Interviewer: The target is a cupin type-2 domain-containing protein from Nitrospira, possibly one domain of it: MDVANLKNIAGVSELNKRGRVLARIGEVDVCVSRFSQHPKWEIHPNGEEVLVGISGELSLVILDEVNPKTIVLKSGDVAVIPQNTWHSPIPNGEVSVLSMGDYAGTTISNSDDPRV

The starting design is an 85-residue minibinder: SEEEEELREEFLEALFEFLQFIAENIPSSEEAREAFKMFIKAIKKLVKARASSGNPSGSEYRRRLRRLIRILRRLRRKVERKLSQ

In silico complex, binder last:
């Protein structure tokens, strides 16, 4: 599998899905997804998540402190989301993302503040 | 810049080659798991430094990308050598 094939696979992602799982390494799923809408908030209780931008622009909001932190991911940019931390991956148009994490117990929330 | 864009492409290529190698050759192997853990550790160091200093400068960002590319290629070669024993 090469870079071009992985980018094409990213086009099958839909809202509320992690997209295509490319590999499982221990308990970590390596996934590629392509999306233009996403639920407001996600949380992964079992571990950190690594995100790598493939194409497009993603605004990642992380609630790891009282004030939210926003990170912009473009192609080749990397972010690490701490374990058990609410975050919101907000696409600017259509984006493709590589994600790596242990998604057991993953929960989503569409509330304005998922911590309440 | 054009240099940053070229490095981003080279990084993504090296990363997908590494992940494809891990996924195709030794997904349950101890050596593959260790290589993946070392890669995650390297990513965390890069992201941590970026968060501490805000947005990295162009030269600092390019230096970090080149370092990640080298790490990915070294980790792949290390696993390849183990498999050839």
């Amino acid at each position: 599998m090469d870079v071009a094939n992985l980018k094409n696979i990213a086009g099958v992602s839909e809202l509320n899905k992690r997209g295509r799982v490319l590999a499982r390494i221990g308990e970590v799923d390596v996934c590629v997804s392509r999306f233009s809408q996403h639920p407001k908030w996600e949380i992964h209780p079992n571990g950190e998540e690594v995100l790598v931008g493939i194409s497009g622009e993603l605004s990642l909001v992380i609630l790891d402190e009282v004030n939210p932190k926003t990170i912009v991911l473009k192609s080749g940019d990397v972010a690490v989301i701490p374990q058990n931390t609410w975050h919101s991956p907000i696409p600017n148009g259509e984006v493709s993302v590589l994600s790596m994490g242990d998604y057991a117990g993953t929960t989503i929330s569409n509330s304005d503040d998922p911590r309440v | 810049s054009e240099e940053e864009e070229e490095l981003r492409e080279e990084f993504l290529e090296a990363l997908f080659e590494f992940l494809q190698f891990i996924a195709e050759n030794i997904p349950s192997s101890e050596e593959a798991r260790e290589a993946f853990k070392m890669f995650i550790k390297a990513i965390k160091k890069l992201v941590k430094a970026r968060a501490s200093s805000g947005n990295p400068s162009g030269s600092e960002y390019r230096r970090r990308l080149r370092r990640l590319i080298r790490i990915l290629r070294r980790l792949r070669r290390k696993v390849e050598r183990k498999l050839s024993q």

How does it sit?

Designer: Its first two helices lie across hydrophobic target strands that include I25, V52, V78, L98 and M100. Binder R8 and K44 form salt bridges with target D77 and E48, respectively. All structures and binding effects here are computed by a prediction model, with none measured in a laboratory. Each mutant is built on and compared with the best design so far, the baseline.

Interviewer: What does the replacement F11→N do in the binder's first helix?

Designer: F11 rests on target G76 and V78. The mutant ranks far worse, with no reliable pose. A small polar amide probably cannot replace the ring's nonpolar cover.

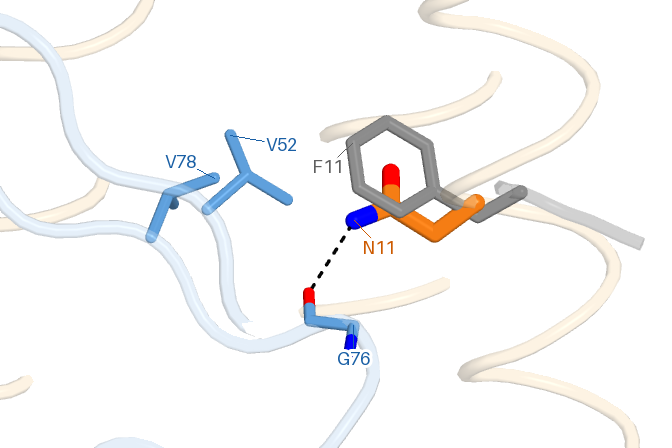
F11→N beside target V52, G76 and V78, with the old side chain gray, the new one orange and target residues blue. In every panel, a dashed line is a polar contact in that particular model; the text counts only contacts that most of the models share.

Interviewer: And R33→Q with F36→A, in the second helix?

Designer: R33 grazes target I25, while F36 covers target I25, V28, V30 and M100. The pair is predicted to be deleterious. Glutamine still grazes I25 and alanine keeps only that contact, suggesting that lost aromatic packing is the cost.

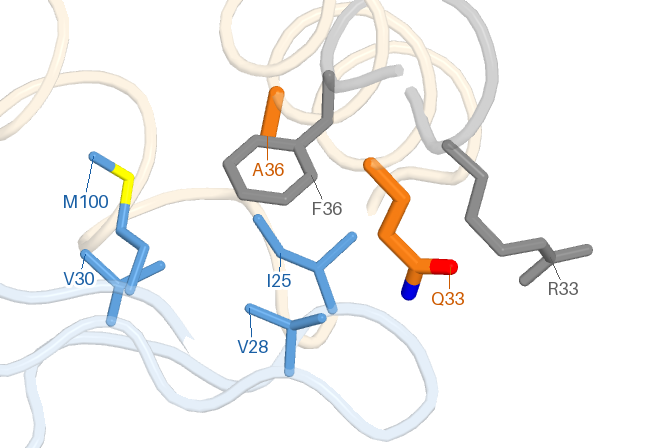
F36→A and R33→Q near target I25, V28, V30 and M100.

Interviewer: What about L19→A?

Designer: L19, in the first helix, lies against target L98. This ranks far worse. Alanine only brushes target L22, A23 and V30, and binder Q20 loses its contacts with target M1. Leucine's bulk seems to help seat the helix.

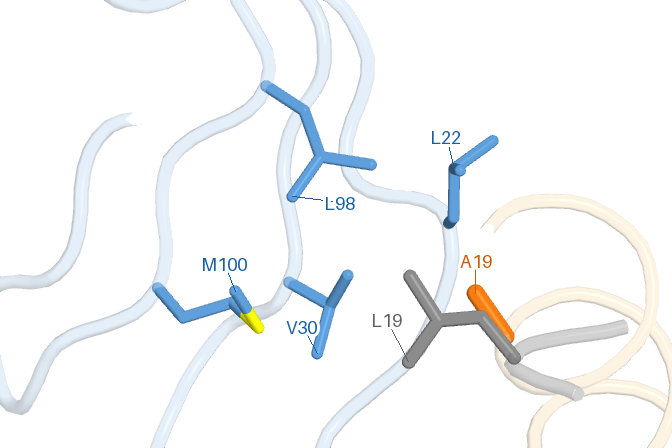
L19→A near target L22, V30, L98 and M100.

Interviewer: How does F16→D with K44→F fare?

Designer: F16, in the first helix, nestles among target V3, L6, I54 and L98; K44, in the second, pairs with target E48. The prediction is strongly deleterious. The pose shifts, with aspartate hydrogen-bonding to the target's L6 backbone and phenylalanine meeting target E48 and V50. Charge in a hydrophobic site is a plausible cause, though neither replacement is isolated.

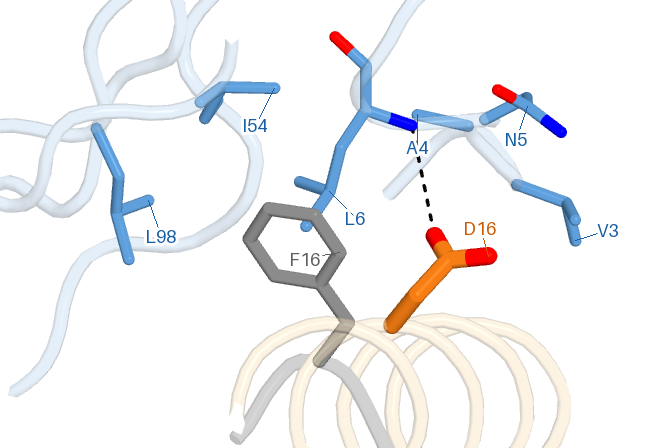
F16→D near target V3, L6, I54 and L98.

Interviewer: What happens with L15→W and F16→W?

Designer: L15 touches target V52 and L98, beside the site that binder F16 fills. The mutant ranks far worse and cannot be placed with confidence. Two neighboring tryptophans may be too bulky.

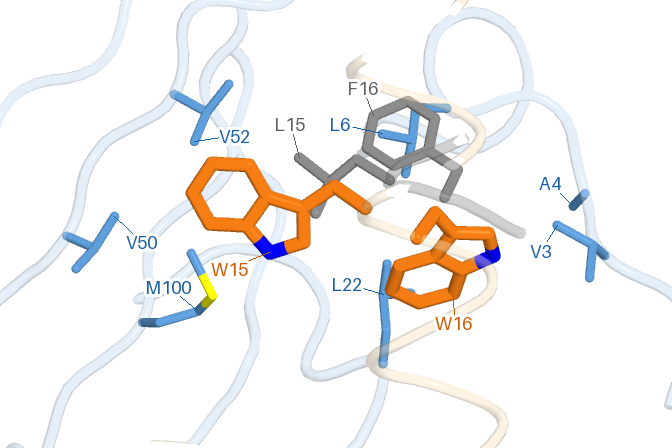
L15→W and F16→W near target V3, L6, V52 and M100.

Interviewer: And K44→I?

Designer: K44 makes its salt bridge with target E48. The replacement is predicted to be beneficial and enters the baseline. Isoleucine still touches E48 and adds target V50 and V80, while binder I40 takes over from F39 against target M100. Covering those valines apparently outweighs the charge pair.

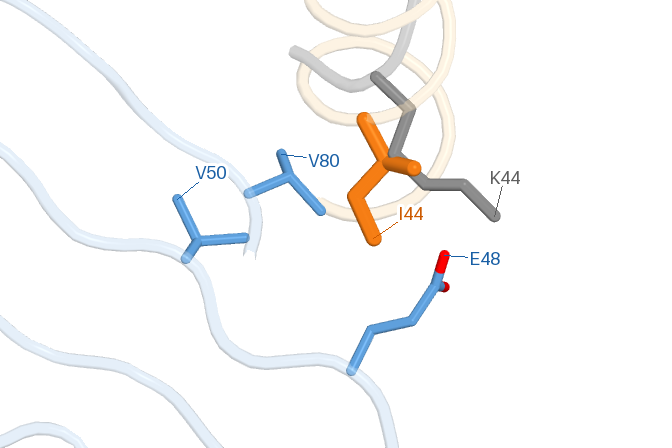
K44→I near target E48, V50 and V80.

Interviewer: What of K48→R with K82→A?

Designer: Binder K48, in the second helix, pairs with target E48; K82, in the third, has no lasting target contact. The result is predicted to be neutral, so the baseline stays. Arginine keeps the salt bridge, suggesting either positive side chain serves.

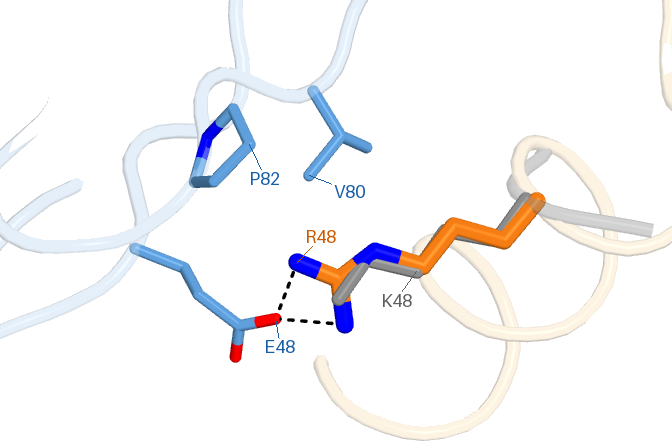
K48→R near target E48, V80 and P82.

Interviewer: How about L12→I with F16→A?

Designer: L12, in the first helix, touches target V3, S75 and G76, and F16 now meets target M1, L6, V32, I54 and L98. This ranks far worse. Isoleucine keeps only G76, and alanine hardly reaches V3. Removing the ring probably leaves a hollow, though both replacements shed contacts.

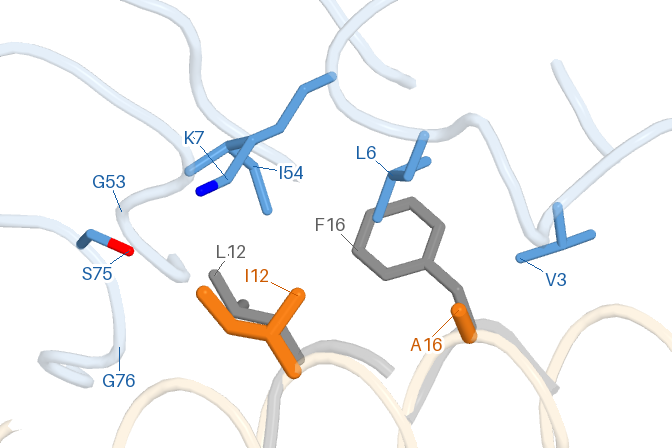
L12→I and F16→A near target V3, L6, I54, S75 and G76.

Interviewer: And Q20→A with L65→Y?

Designer: Q20, in the first helix, lies on target M1; L65, in the third, skims target G76. The mutant ranks better, and both replacements are carried forward. Alanine retains M1, while tyrosine presses against G76 and hydrogen-bonds to its backbone. That bond may anchor the third helix, but the credit cannot be divided.

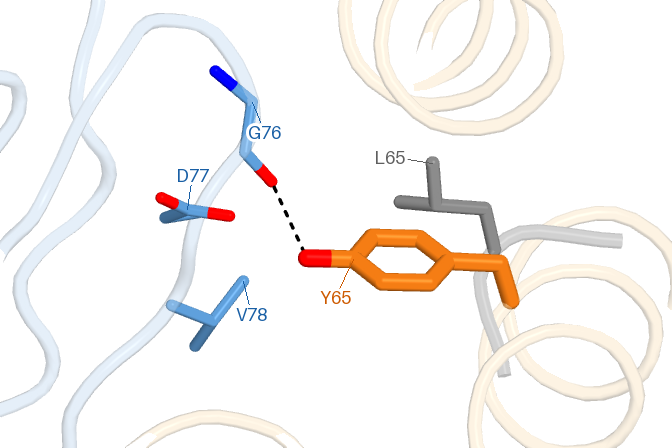
L65→Y near target G76, D77 and V78.

Interviewer: What does K48→R do alongside P56→S?

Designer: Binder K48 pairs with target E48, and P56 sits in a loop without persistent target contact. The ranking hardly moves, and neither is kept. Arginine preserves the bridge and serine finds no steady partner, which may explain the tie.

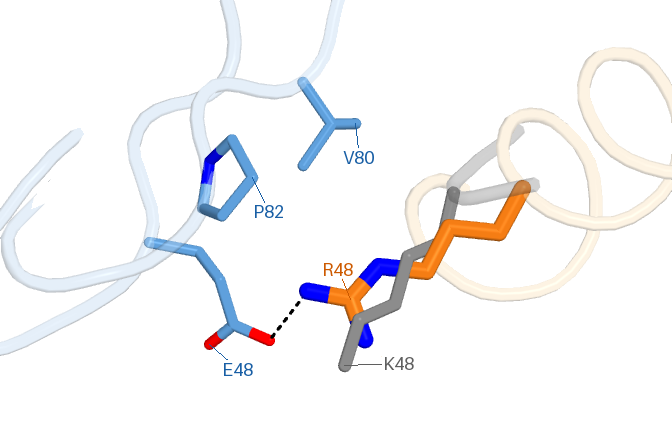
K48→R beside target E48, V80 and P82.

Interviewer: What about L15→F with I44→V?

Designer: L15 sits on target V52 and L98, and I44 on target E48, V50 and V80. The pair is predicted to be strongly deleterious. No dependable pose emerges, so crowding by phenylalanine or valine's shorter reach can only be guesses.

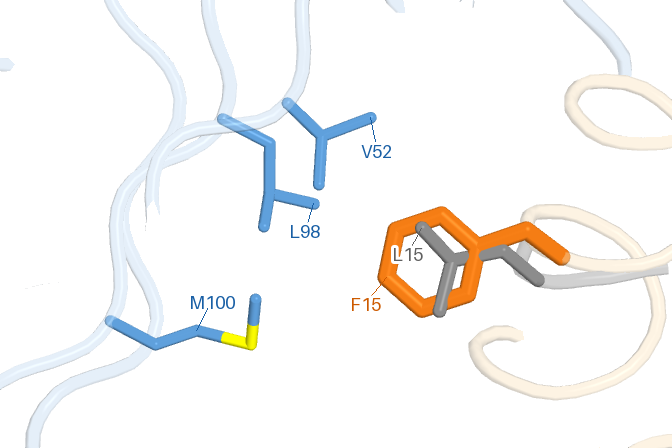
L15→F near target V52, L98 and M100.

Interviewer: And R8→G with Y65→F?

Designer: R8, in the first helix, pairs with target D77, touches G76 and hydrogen-bonds to the S75 backbone. Binder Y65 bonds to the target's G76 backbone. This ranks far worse. Glycine just brushes G76, and phenylalanine touches it without a hydrogen bond. Losing both polar anchors is the likely cost, and glycine may also loosen the helix.

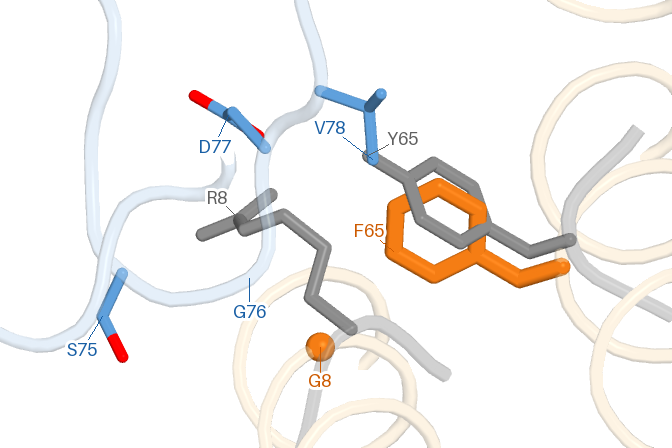
R8→G and Y65→F near target S75, G76, D77 and V78.

Interviewer: How do I26→V and I43→L fare?

Designer: I26, in the first helix, touches target I25; I43, in the second, covers target V50 and V78. The prediction is neutral, leaving the baseline unchanged. Both new residues keep those partners, so these sites appear to tolerate similar aliphatic side chains.

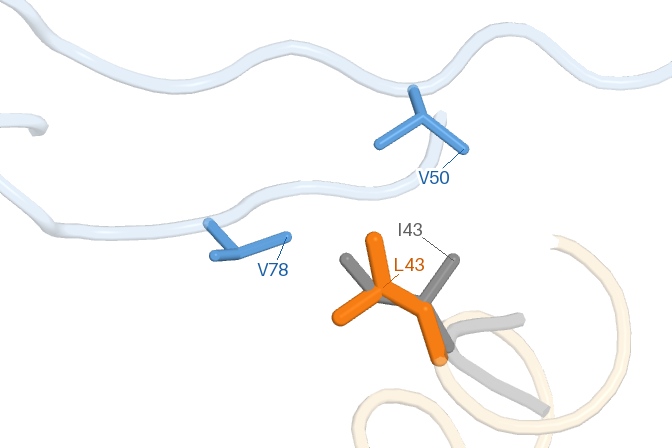
I43→L near target V50 and V78.

Interviewer: What happens with E13→F and I44→A?

Designer: E13 grazes target V3, while I44 covers target E48, V50 and V80. The mutant ranks far worse. Phenylalanine only skims target K7, alanine has no steady contact, and binder R8 loses its bridge to target D77. Uncovering the valines probably contributes.

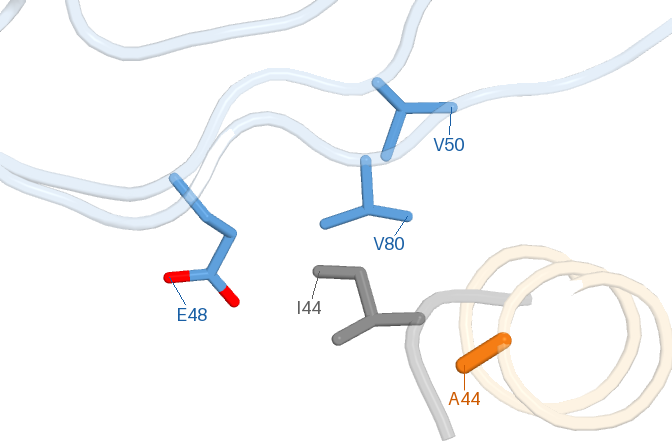
I44→A near target E48, V50 and V80.

Interviewer: And R8→Y?

Designer: R8 engages target S75, G76 and D77. The replacement is predicted to be strongly deleterious, with no trustworthy pose. Tyrosine cannot form the salt bridge, so arginine's charge and reach probably matter.

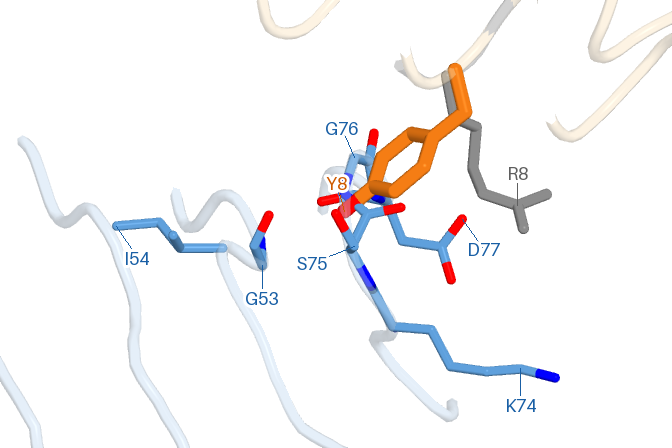
R8→Y, laid onto the baseline's pose, near target S75, G76 and D77.

Interviewer: What about I44→K with S52→E?

Designer: I44 lies on target E48, V50 and V80; S52, further along the helix, has no stable target contact. This ranks worse. Lysine bridges to E48 but leaves the valines, binder K48 loses its own bridge, and glutamate finds no steady partner. That fits a hydrophobic preference at binder position 44.

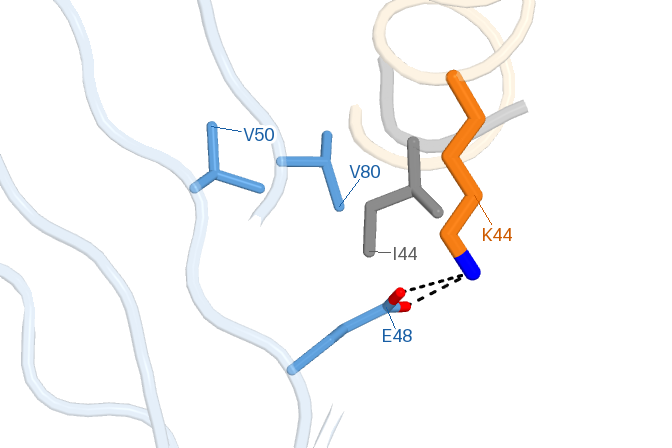
I44→K near target E48, V50 and V80.

Interviewer: How about I26→H with K78→R?

Designer: I26 touches target I25, and K78, in the third helix, has no consistent target contact. The pair is predicted to be beneficial and becomes the baseline. Histidine stays on I25, joined by binder I22, while arginine remains unengaged. These contacts do not clearly explain the gain.

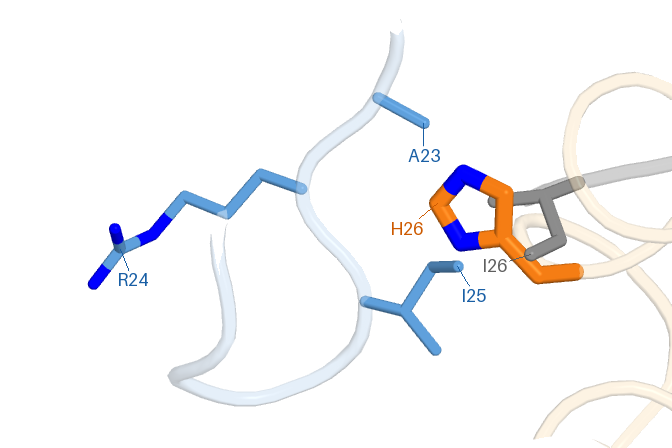
I26→H near target A23, R24 and I25.

Interviewer: And F11→L with L15→I?

Designer: F11 rests on target V78, and L15 on target V52 and L98. The mutant ranks far worse. Leucine merely grazes target G76 and V78, and isoleucine keeps V52 but loses L98. Shape seems to matter here as well as hydrophobicity.

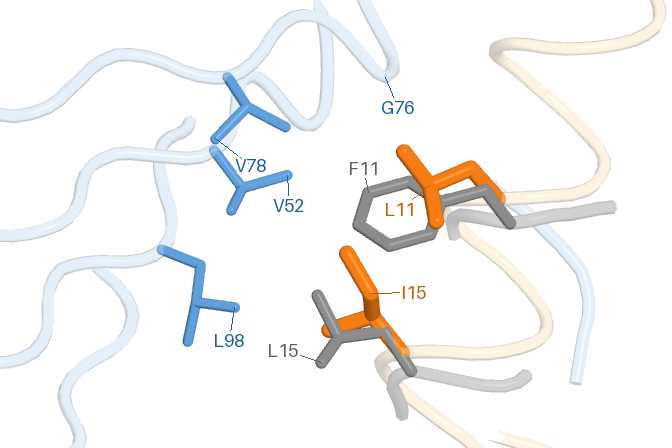
F11→L and L15→I near target V52, G76, V78 and L98.

Interviewer: What does F16→E with I22→V do?

Designer: F16 sits among target V3, L6, I54 and L98, and I22, in the same helix, touches target I25. The prediction is strongly deleterious, with no reliable placement. Burying a carboxylate is the likelier problem, although valine's share is unknown.

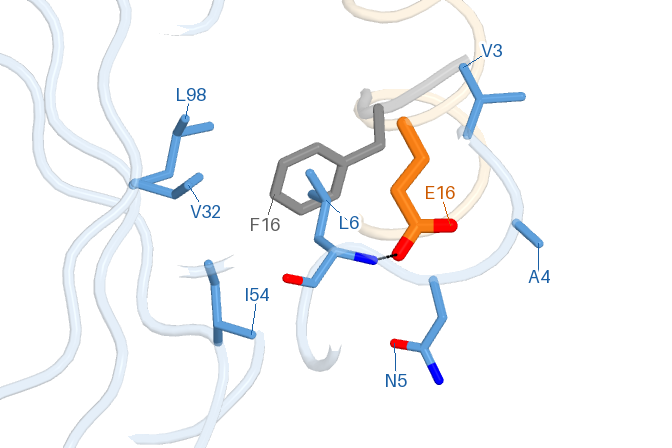
F16→E near target V3, L6, I54 and L98.

Interviewer: Which design ranks best overall?

Designer: The one carrying Q20→A, I26→H, K44→I, L65→Y and K78→R. It ranks far better than the start, with a confidently predicted interface: SEEEEELREEFLEALFEFLAFIAENHPSSEEAREAFKMFIKAIIKLVKARASSGNPSGSEYRRRYRRLIRILRRLRRRVERKLSQ

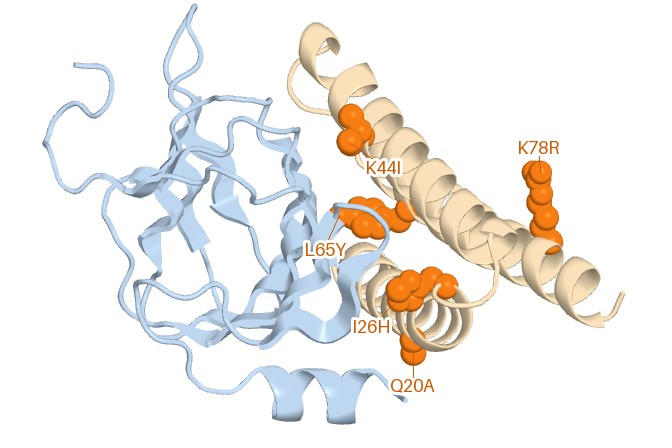
The whole final complex, with the target pale blue, the binder pale orange and side chains that differ from the start as orange spheres.

Interviewer: What does this target want from a binder?

Designer: The predictions favor a closely fitted hydrophobic face. Binder F11, L15, F16 and L19 cover the target surface around V78, V52, I54 and L98, while binder F36 spans target I25 and M100. At binder position 44, isoleucine against target V50 and V80 is preferred to a salt-bridging lysine.

They also favor polar anchors on target S75, G76 and D77: arginine at binder position 8 and probably tyrosine at 65. There is some latitude at binder 43, for isoleucine or leucine, and at 48, for lysine or arginine.

They argue against shrinking the central hydrophobic residues, making them polar or charged, or enlarging binder positions 15 and 16. Much of that evidence comes from paired replacements, so the firmest single-position lessons are to keep binder R8, F11, L19 and I44.